# Antibody mutations at a helical site on a chorismate mutase domain

The target is a chorismate mutase domain-containing protein from unclassified Candidatus Peregrinibacteria, and the sequence used may represent a single domain. The site comprises two helical stretches and the short loop connecting them. The binder is an antibody Fv.

Target sequence: MMIDDLRGQIDVLDKKILSLLKERFVIAQQIGDLKKGNDLPVVDEDREALILKKLAEVSIKEGLNPDFVCSVYELIFKESRRLQC

Starting Fv sequences: VH: QVQLVQSGAEVKKPGSSVKVSCKASGGDLYRQAIGWVRQAPGQGLEWVGSVSAMIREQNYARKFQGRVTITADKSSNIAYMELTSLRFEDTAVYYCARIEVYTQFSRRGLFSQYLAVWGQGTTVTVSS VL: QSALTQPPSASGSPGQSVTISCTGTYNDVKNYNYVSWYQQHAGKVPKLMIFEVNKRASGVPDRFSGSKSGNTASLTVSGLQAEDEADYYCSSGGEKLYVSVFGGGTKLTVL

In silico complex, binder last:
Amino acid sequence: MMIDDLRGQIDVLDKKILSLLKERFVIAQQIGDLKKGNDLPVVDEDREALILKKLAEVSIKEGLNPDFVCSVYELIFKESRRLQC
Amino acid sequence: QVQLVQSGAEVKKPGSSVKVSCKASGGDLYRQAIGWVRQAPGQGLEWVGSVSAMIREQNYARKFQGRVTITADKSSNIAYMELTSLRFEDTAVYYCARIEVYTQFSRRGLFSQYLAVWGQGTTVTVSS
Amino acid sequence: QSALTQPPSASGSPGQSVTISCTGTYNDVKNYNYVSWYQQHAGKVPKLMIFEVNKRASGVPDRFSGSKSGNTASLTVSGLQAEDEADYYCSSGGEKLYVSVFGGGTKLTVL
């Protein structure tokens, strides 16, 4: 019963995470559409590196592992690039 | 299991340069910061510097600033340490190691780091 | 020169306990910097023994333990065995991400 309650709380959080990922990918697609209209490159490695550096710093402040958080965002960036093509 | 395999021994003259490679096998170098540590004969371990390909950041110990360049190549999964203007006291075994970061939710703003996985070492001898 | 100070040597007889100290600056050990300990046998690669002050790395026997008091971290080897004869290094790396410093090392002799 107690473990099942905690698993239920995780299920709620997982739905919120998926919703936020969808919102982020919708915005990424909108950015991709604007890049095509302005002849801008899809990949912006300098911006991605800046975001990752900031996320490493924020991760430490929140007690999260910066290597893990950056790895998650690398996957998010990979999918965002695919959606912008 | 991640392993780090380094390039072979080097014999160099004073004033020249050396470039040591460190290849990760069984893992992805891109997602890990790589540290470099050296050990002169009969001496202790000495921090040289590090690279994170993910956040595009290098750190060098003050002693080596201006003489060392540490890089990582994501496509080949190899990190490099290059030391220039070699001196006799640069004779040492040079190790690469994977940097692991440890954090806890309850200790916000705090972290620790340690070197869990080490390469086998590369002997660099500076001799005339 | 290292910011972490270790005694250059330590010794003990088989079965006894030996403690190796690592004393640092206020920021390296006392406040939020956590030390790790490495064992190096002659001619071998260093091996992580203890991280986060007192956590044993995988495969490290429980006769190796770590502690911290004030500005000093300690590695204790109990039930000393011949194979424990090695050099031991402390390291700290909590001030800046991806930056570390080592102590000068301690040569442990088993008598």
């Amino acid at each position: 019963m107690m473990i099942d309650d905690l698993r239920g709380q995780i299920d709620v959080l997982d739905k919120k995470i998926l919703s936020l990922l969808k919102e982020r990918f919708v915005i990424a697609q909108q950015i991709g559409d604007l890049k095509k209209g302005n002849d801008l490159p899809v990949v912006d490695e300098d911006r991605e590196a800046l975001i990752l550096k900031k996320l490493a710093e924020v991760s430490i402040k929140e007690g999260l592992n910066p290597d893990f958080v950056c790895s998650v965002y690398e996957l998010i960036f990979k999918e965002s690039r695919r959606l912008q093509c | 299991q991640v392993q780090l395999v380094q390039s072979g021994a080097e014999v160099k003259k004073p004033g020249s340069s050396v470039k040591v490679s460190c290849k990760a096998s069984g893992g992805d170098l891109y997602r890990q910061a790589i540290g470099w540590v050296r050990q002169a004969p009969g001496q202790g371990l000495e921090w040289v510097g590090s690279v994170s390909a993910m956040i595009r950041e290098q750190n060098y110990a003050r002693k080596f600033q201006g003489r060392v360049t540490i890089t990582a190549d994501k496509s080949s999964n190899i990190a490099y340490m290059e030391l220039t203007s070699l001196r006799f006291e640069d004779t040492a075994v040079y190790y690469c190691a994977r940097i692991e970061v440890y954090t806890q939710f309850s200790r916000r703003g705090l972290f620790s780091q340690y070197l869990a996985v080490w390469g086998q070492g590369t002997t660099v001898t500076v001799s005339s | 020169q290292s910011a972490l100070t270790q005694p250059p040597s330590a010794s003990g007889s088989p079965g006894q306990s030996v403690t190796i100290s690592c004393t640092g600056t206020y920021n390296d050990v006392k406040n939020y910097n956590y030390v790790s300990w490495y064992q190096q046998h002659a001619g071998k690669v260093p091996k992580l023994m203890i991280f986060e002050v007192n956590k044993r790395a995988s495969g490290v026997p429980d006769r190796f333990s770590g502690s911290k008091s004030g500005n000093t971290a300690s590695l204790t080897v109990s039930g000393l065995q011949a194979e424990d004869e090695a050099d031991y290094y402390c390291s700290s790396g909590g001030e800046k991400l991806y930056v570390s410093v080592f102590g000068g090392g301690t040569k442990l002799t088993v008598l």

All structures and effects on binding described here come from computational prediction, and none is measured. Residues are numbered sequentially along each chain. Each variant carries script-chosen mutations and is compared with its parent, the working design, which is the best design up to that point.

## CDR-H2 and the light-chain contact

After heavy-chain M54R, Q104N and F111Y, the Fv is predicted to hold the target about as tightly as the starting design does. Heavy-chain R54 retains the methionine's packing against target C70, adds hydrogen bonds to S71 and the D67 backbone, and forms a salt bridge with E74. The other mutated residues keep their partners, while heavy-chain E57 loses its salt bridge to target K53. Gains and losses may cancel, and the starting design remains the working design.

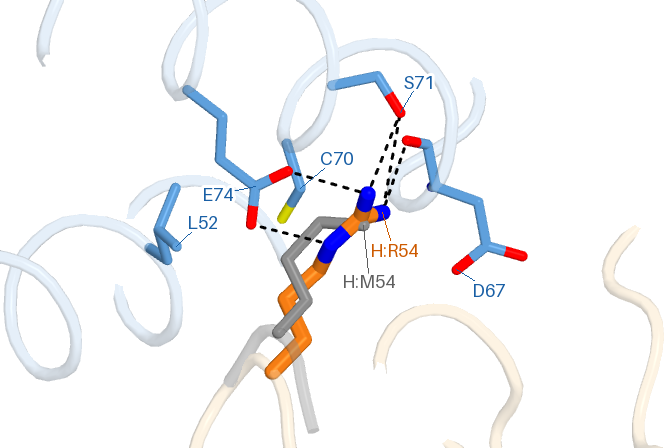
Heavy-chain M54R with target L52, D67, C70, S71 and E74; close-ups show the old side chain in gray, the new one in orange and target residues in blue. Throughout, dashed lines are the polar contacts of just the one model drawn; the discussion ignores those that don't recur across predictions.

Given heavy-chain R56V and light-chain Y98L, the variant is expected to fall far short of the working design in binding. It cannot be placed reliably on the target, so its contacts are unknown. Valine cannot reproduce the arginine's salt bridges to target E45 and D46, and leucine lacks the tyrosine's hydroxyl for bonding to target D67. Either loss could matter.

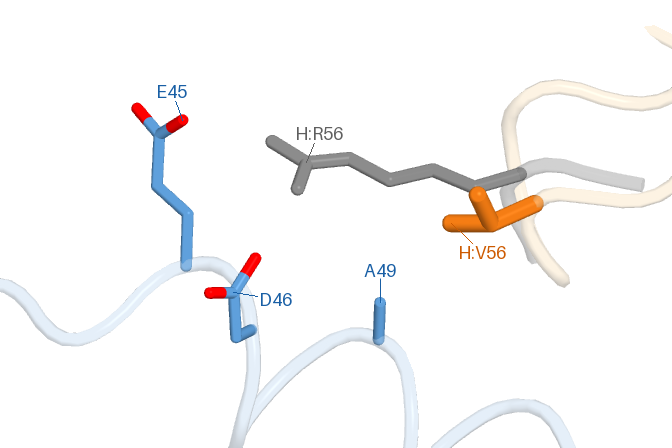
Heavy-chain R56V, superimposed on the working design's pose, with target E45, D46 and A49.

For heavy-chain R31P and V101L with light-chain Y98L, predicted binding deteriorates sharply relative to the working design. Again, no dependable complex emerges. In the parent, heavy-chain R31 only grazes the target, whereas V101 rests on target P66 and bonds through its backbone to N65. Proline may distort CDR-H1, although the repeated removal of light-chain Y98 is also a plausible cause.

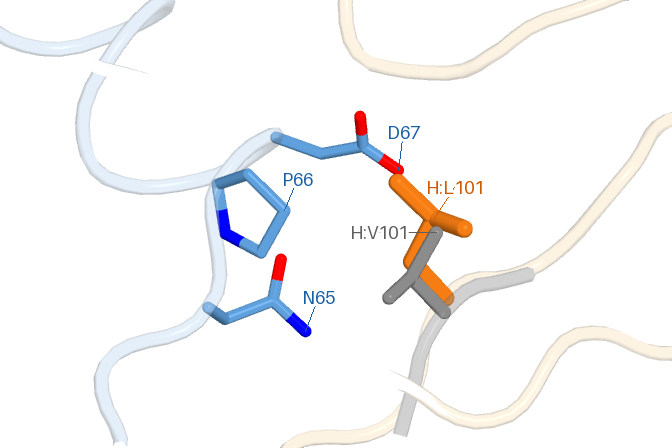
Heavy-chain V101L, superimposed on the working design's pose, with target N65, P66 and D67.

The Fv is altered by heavy-chain R108K and F111Y and light-chain Y98M. Its modelled grip is greatly loosened, and its position on the target becomes uncertain. Lysine preserves the charge that pairs with target E62, and tyrosine preserves the ring that lies against target I60. These conservative exchanges direct suspicion toward light-chain Y98 and its hydrogen bond to target D67.

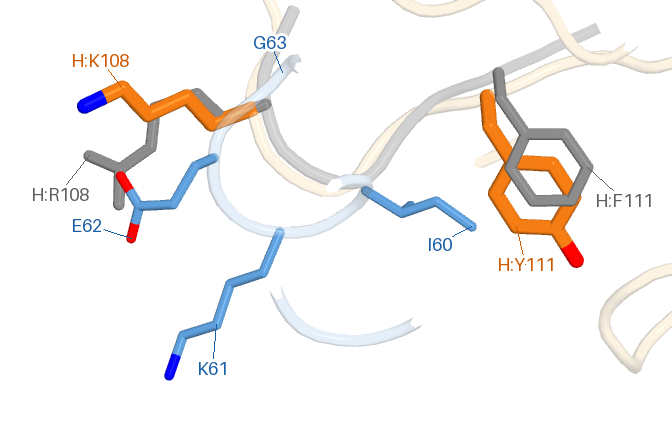
Heavy-chain R108K and F111Y with target I60, K61, E62 and G63.

## CDR-H3 and heavy-chain positions 52 to 56

Against the working design, the heavy-chain R56L, R108H and G109Y variant loses on predicted affinity. Heavy-chain L56 still touches target A49 but cannot pair with E45 or D46. Heavy-chain H108 gives up the bonds to target K61 and E62, and Y109 leans on target I60 without the glycine's backbone hydrogen bond. The loss of polar contacts in both loops probably outweighs the new packing.

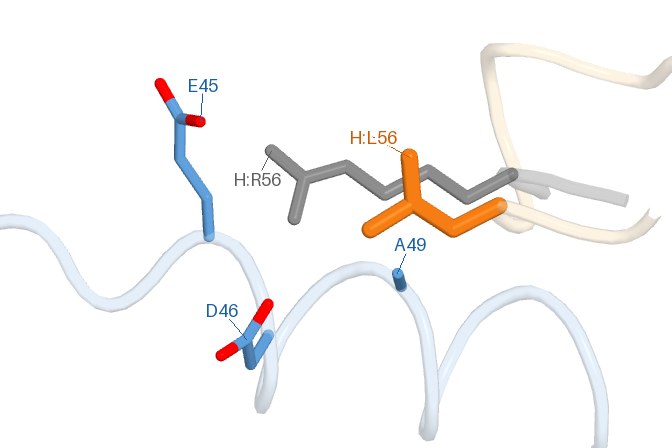
Heavy-chain R56L with target E45, D46 and A49.

After heavy-chain Q104N and R108P, the Fv is predicted to hold the target more tightly than the working design does. Heavy-chain position 104 stays at the margin, near target G63. Heavy-chain P108 rests on target E62 without the arginine's salt bridge or its hydrogen bond to K61, while heavy-chain R31 gains a hydrogen bond to target S71. These contacts do not readily explain the improvement; proline may stiffen the loop in a suitable shape. Both mutations are carried forward.

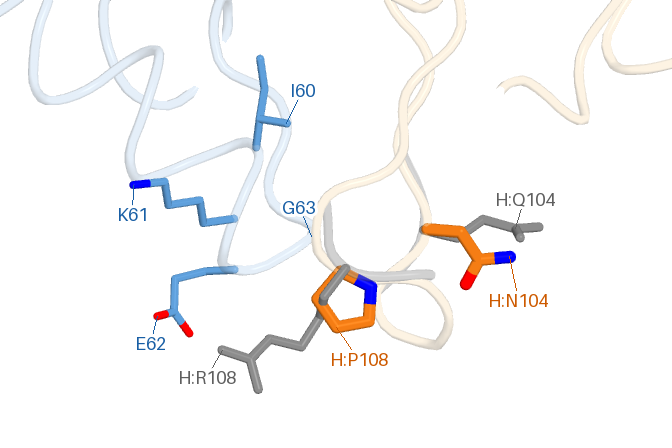
Heavy-chain R108P and Q104N with target I60, K61, E62 and G63.

Given heavy-chain M54K and T103Q, the variant is expected to bind less well than the working design. The lysine reaches target L52 and S71 but abandons the methionine's packing against D67 and C70. The threonine's hydrogen bonds to the backbone of target G63 and N65 give way to a glutamine bond with the I60 backbone. The shorter polar residue may fit this turn better.

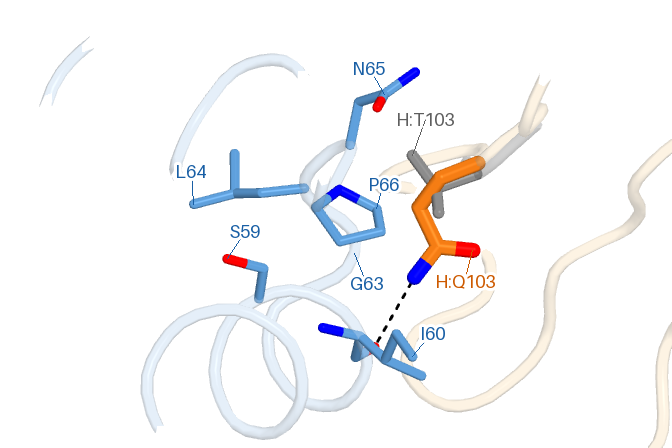
Heavy-chain T103Q with target S59, I60, G63, L64, N65 and P66.

For heavy-chain S52Y, M54R and F105I, computed binding improves on the working design. Heavy-chain Y52 hydrogen-bonds to target D67, where serine has no stable contact. Heavy-chain R54 again engages target D67, C70, S71 and E74, and heavy-chain R31 also pairs with E74. The isoleucine keeps contact with target L64 and gains a backbone hydrogen bond to G63. Since M54R also occurs in the earlier neutral variant, any benefit from it appears to depend on context. All three mutations enter the working design.

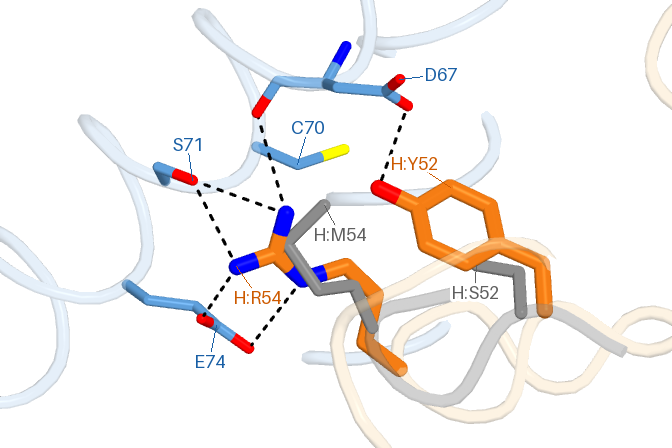
Heavy-chain M54R and S52Y with target D67, C70, S71 and E74.

The Fv next receives heavy-chain R54S, T103L and N104S. Its predicted grip is much loosened. Serine at heavy-chain position 54 is too short to sustain the arginine's network, while position 104 remains peripheral. Heavy-chain L103 lies more broadly against the target loop but loses the hydrogen bond to the N65 backbone. Heavy-chain Y52 and I105 also lose their hydrogen bonds, and the added nonpolar contact apparently does not compensate.

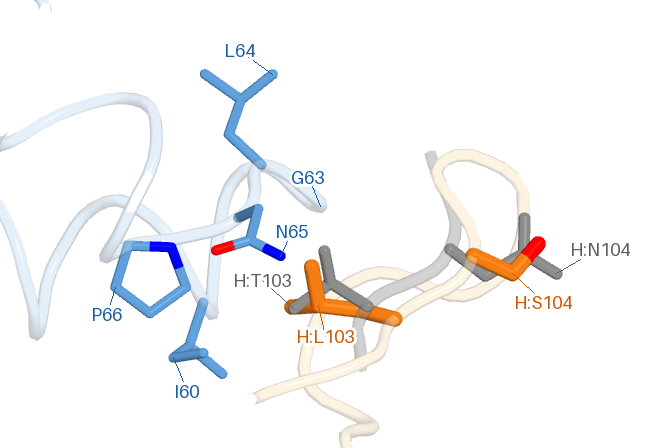
Heavy-chain T103L and N104S with target I60, G63, L64, N65 and P66.

## CDR-H1 and the target's connecting loop

Against the working design, the heavy-chain R31Y and I105H variant loses heavily on predicted affinity. The tyrosine only brushes target E74, with which arginine forms a salt bridge. The histidine retains the backbone bond to target G63 but no longer packs against L64. Charge pairing and hydrophobic contact thus disappear together, and a new hydrogen bond from heavy-chain Y30 to target E74 seems a poor substitute.

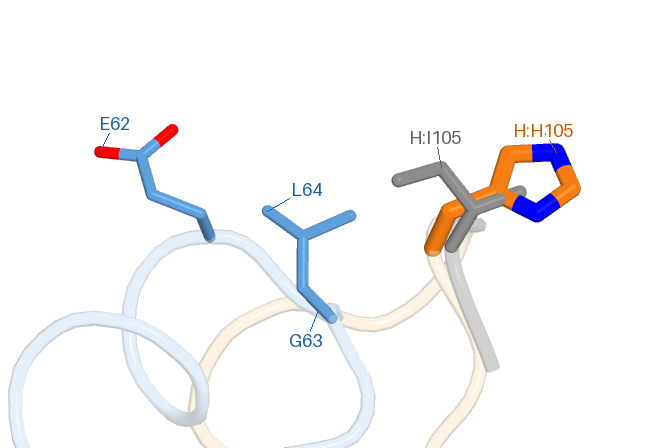
Heavy-chain I105H with target E62, G63 and L64.

After heavy-chain I105S and G109W, the modelled Fv holds the target more loosely than the working design does. Both positions keep their backbone hydrogen bonds, and the tryptophan adds contact with target K61. The small, polar serine loses the packing against target L64. That is the most visible cost, although replacing glycine could also strain the loop.

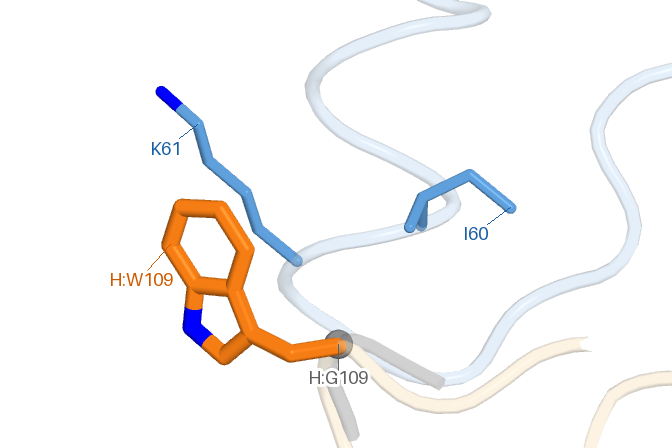
Heavy-chain G109W with target I60 and K61.

Given heavy-chain R31K, N104I and I105F, the variant is expected to fall short of the working design in binding. Despite its positive charge, the lysine does not maintain the salt bridge to target E74, suggesting that arginine's reach or geometry matters. The phenylalanine still meets target L64 but lacks the backbone bond to G63. Heavy-chain I104, like the asparagine it replaces, scarcely reaches the target.

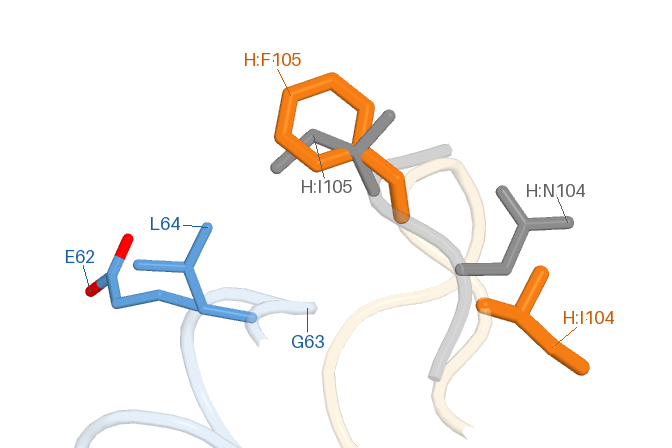
Heavy-chain I105F and N104I with target E62, G63 and L64.

## The helical face opposite CDR-H2

For heavy-chain I55M and N104R with light-chain Y98E, predicted binding deteriorates relative to the working design. The methionine extends the isoleucine's contact with target L52 and K53 to A56, and heavy-chain R104 remains marginal. Light-chain position 98 and heavy-chain Y52 both lose their hydrogen bonds to target D67. Placing a glutamate near this aspartate may also introduce repulsion.

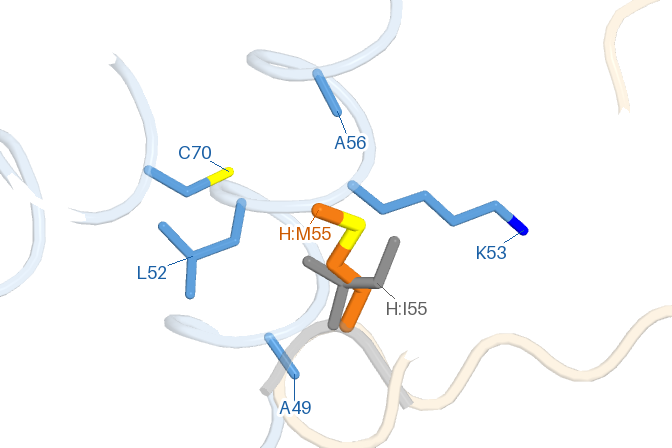
Heavy-chain I55M with target A49, L52, K53, A56 and C70.

The Fv is altered by heavy-chain E57L and V101I. Its computed grip is thereby tightened. The direct contacts do not explain this: the leucine, like the glutamate, only skims target K53, and the isoleucine repeats the valine's contacts with target N65 and P66. Elsewhere, heavy-chain R54 gains packing against target L52 and a salt bridge to E48 while keeping E74, although it approaches the like-charged R81. Heavy-chain Y52 and R54 release target D67. This rearrangement may contribute, and both mutations are carried forward.

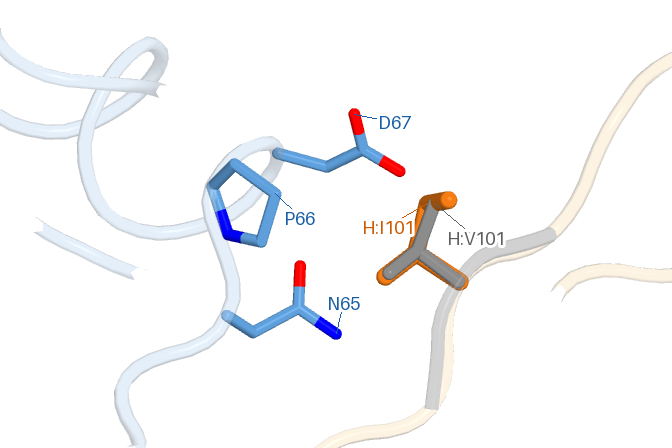
Heavy-chain V101I with target N65, P66 and D67.

Against the working design, the heavy-chain Y30F and I55V variant loses on modelled affinity. Removing the tyrosine hydroxyl ends a glancing contact with target E45. Valine still meets target L52 and K53, though with a smaller side chain. Heavy-chain R54 leaves target E48 and L52 and returns to D67, so the effect may be partly indirect.

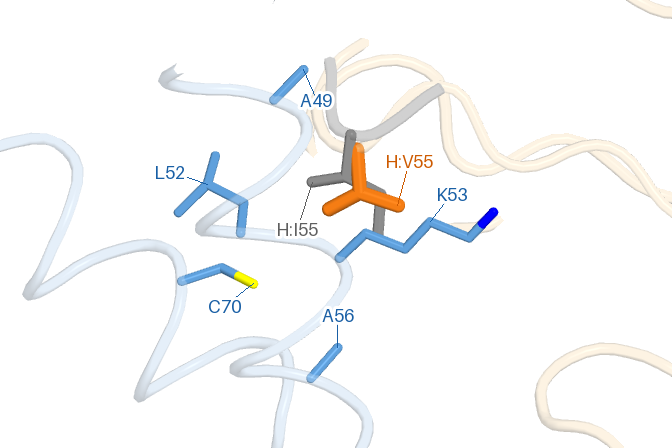
Heavy-chain I55V with target A49, L52, K53, A56 and C70.

After heavy-chain R54M and P108R, both reversions, the Fv is predicted to hold the target more loosely than the working design does. The methionine lies against target C70 and E74 but cannot form the salt bridges to E48 and E74. Heavy-chain R108 recovers its bonds to target K61 and E62, while heavy-chain K74 loses its pairing with target E45. The restored bonds apparently do not offset the lost charge pairs, the greater loop flexibility, or both.

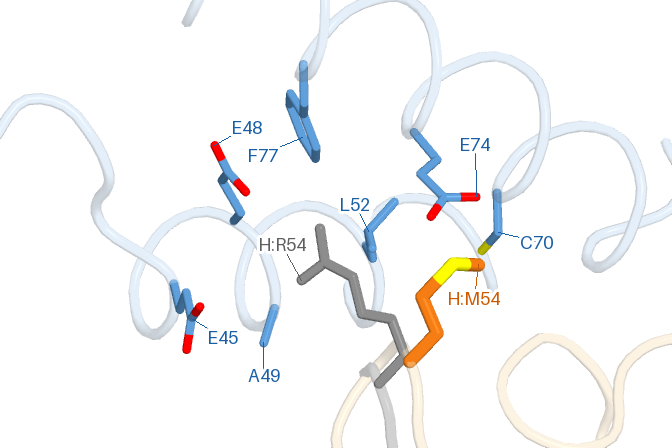
Heavy-chain R54M with target E45, E48, A49, L52, C70, E74 and F77.

Given heavy-chain R56T and F111L with light-chain Y98L, the variant is expected to bind far less well than the working design. The threonine loses the salt bridge to target D46, and light-chain L98 makes no lasting contact in place of the bond to target D67. Heavy-chain L111 still rests on target I60, but heavy-chain R54 shifts from target E48 toward D67. The result is consistent with the earlier replacements of heavy-chain R56 and light-chain Y98.

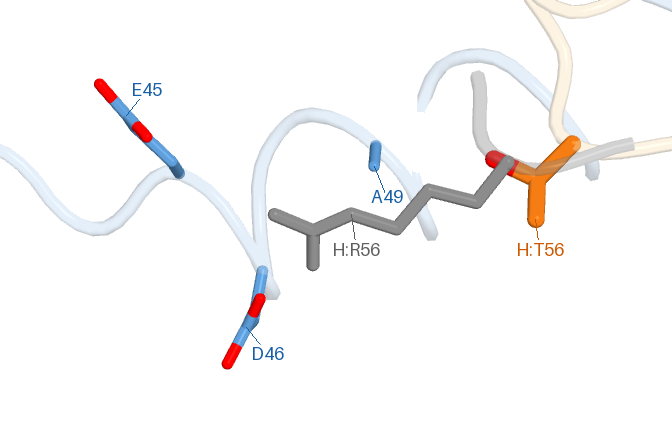
Heavy-chain R56T with target E45, D46 and A49.

## The interface as a whole

The best design carries heavy-chain S52Y, M54R, E57L, V101I, Q104N, F105I and R108P, with the light chain unchanged. It is predicted to bind far better than the starting design, and its interface is modelled with confidence.

Final Fv sequences: VH: QVQLVQSGAEVKKPGSSVKVSCKASGGDLYRQAIGWVRQAPGQGLEWVGSVYARIRLQNYARKFQGRVTITADKSSNIAYMELTSLRFEDTAVYYCARIEIYTNISRPGLFSQYLAVWGQGTTVTVSS VL: QSALTQPPSASGSPGQSVTISCTGTYNDVKNYNYVSWYQQHAGKVPKLMIFEVNKRASGVPDRFSGSKSGNTASLTVSGLQAEDEADYYCSSGGEKLYVSVFGGGTKLTVL

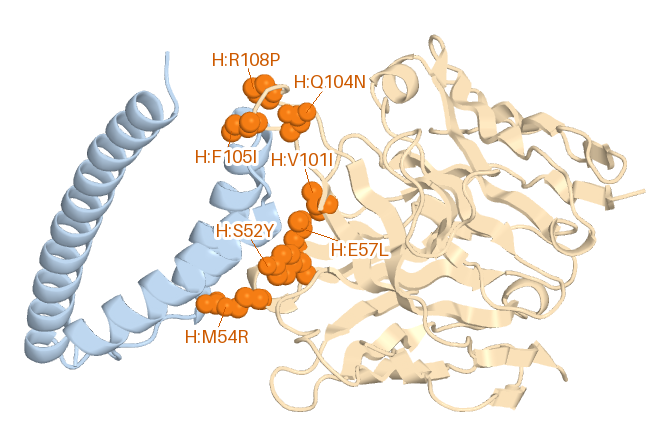
The final complex, with the target in pale blue, the Fv in pale orange and side chains that differ from the start as orange spheres.

Because every variant combines mutations, preferences at single positions are inferences. Along the helices, the predictions favor arginines facing acidic residues: heavy-chain R31 at target E74, heavy-chain R54 between target E48 and E74, and heavy-chain R56 at target D46. They also favor heavy-chain I55 against target L52 and K53, and light-chain Y98 as a hydrogen-bond partner for target D67. Every variant lacking that tyrosine fares worse.

Around the connecting loop, the predictions favor hydrophobic packing combined with backbone hydrogen bonds. Heavy-chain I101, I105 and F111 cover target P66, L64 and I60, respectively, while the small heavy-chain T103 and G109 bond to the backbone of target N65 and I60. Proline appears to suit heavy-chain position 108, where a salt bridge is dispensable. The predictions argue against replacing the helix-facing arginines, even with lysine at heavy-chain position 31, and against polar residues at heavy-chain position 105, bulkier residues at heavy-chain positions 103 and 109, or an acidic residue opposite target D67.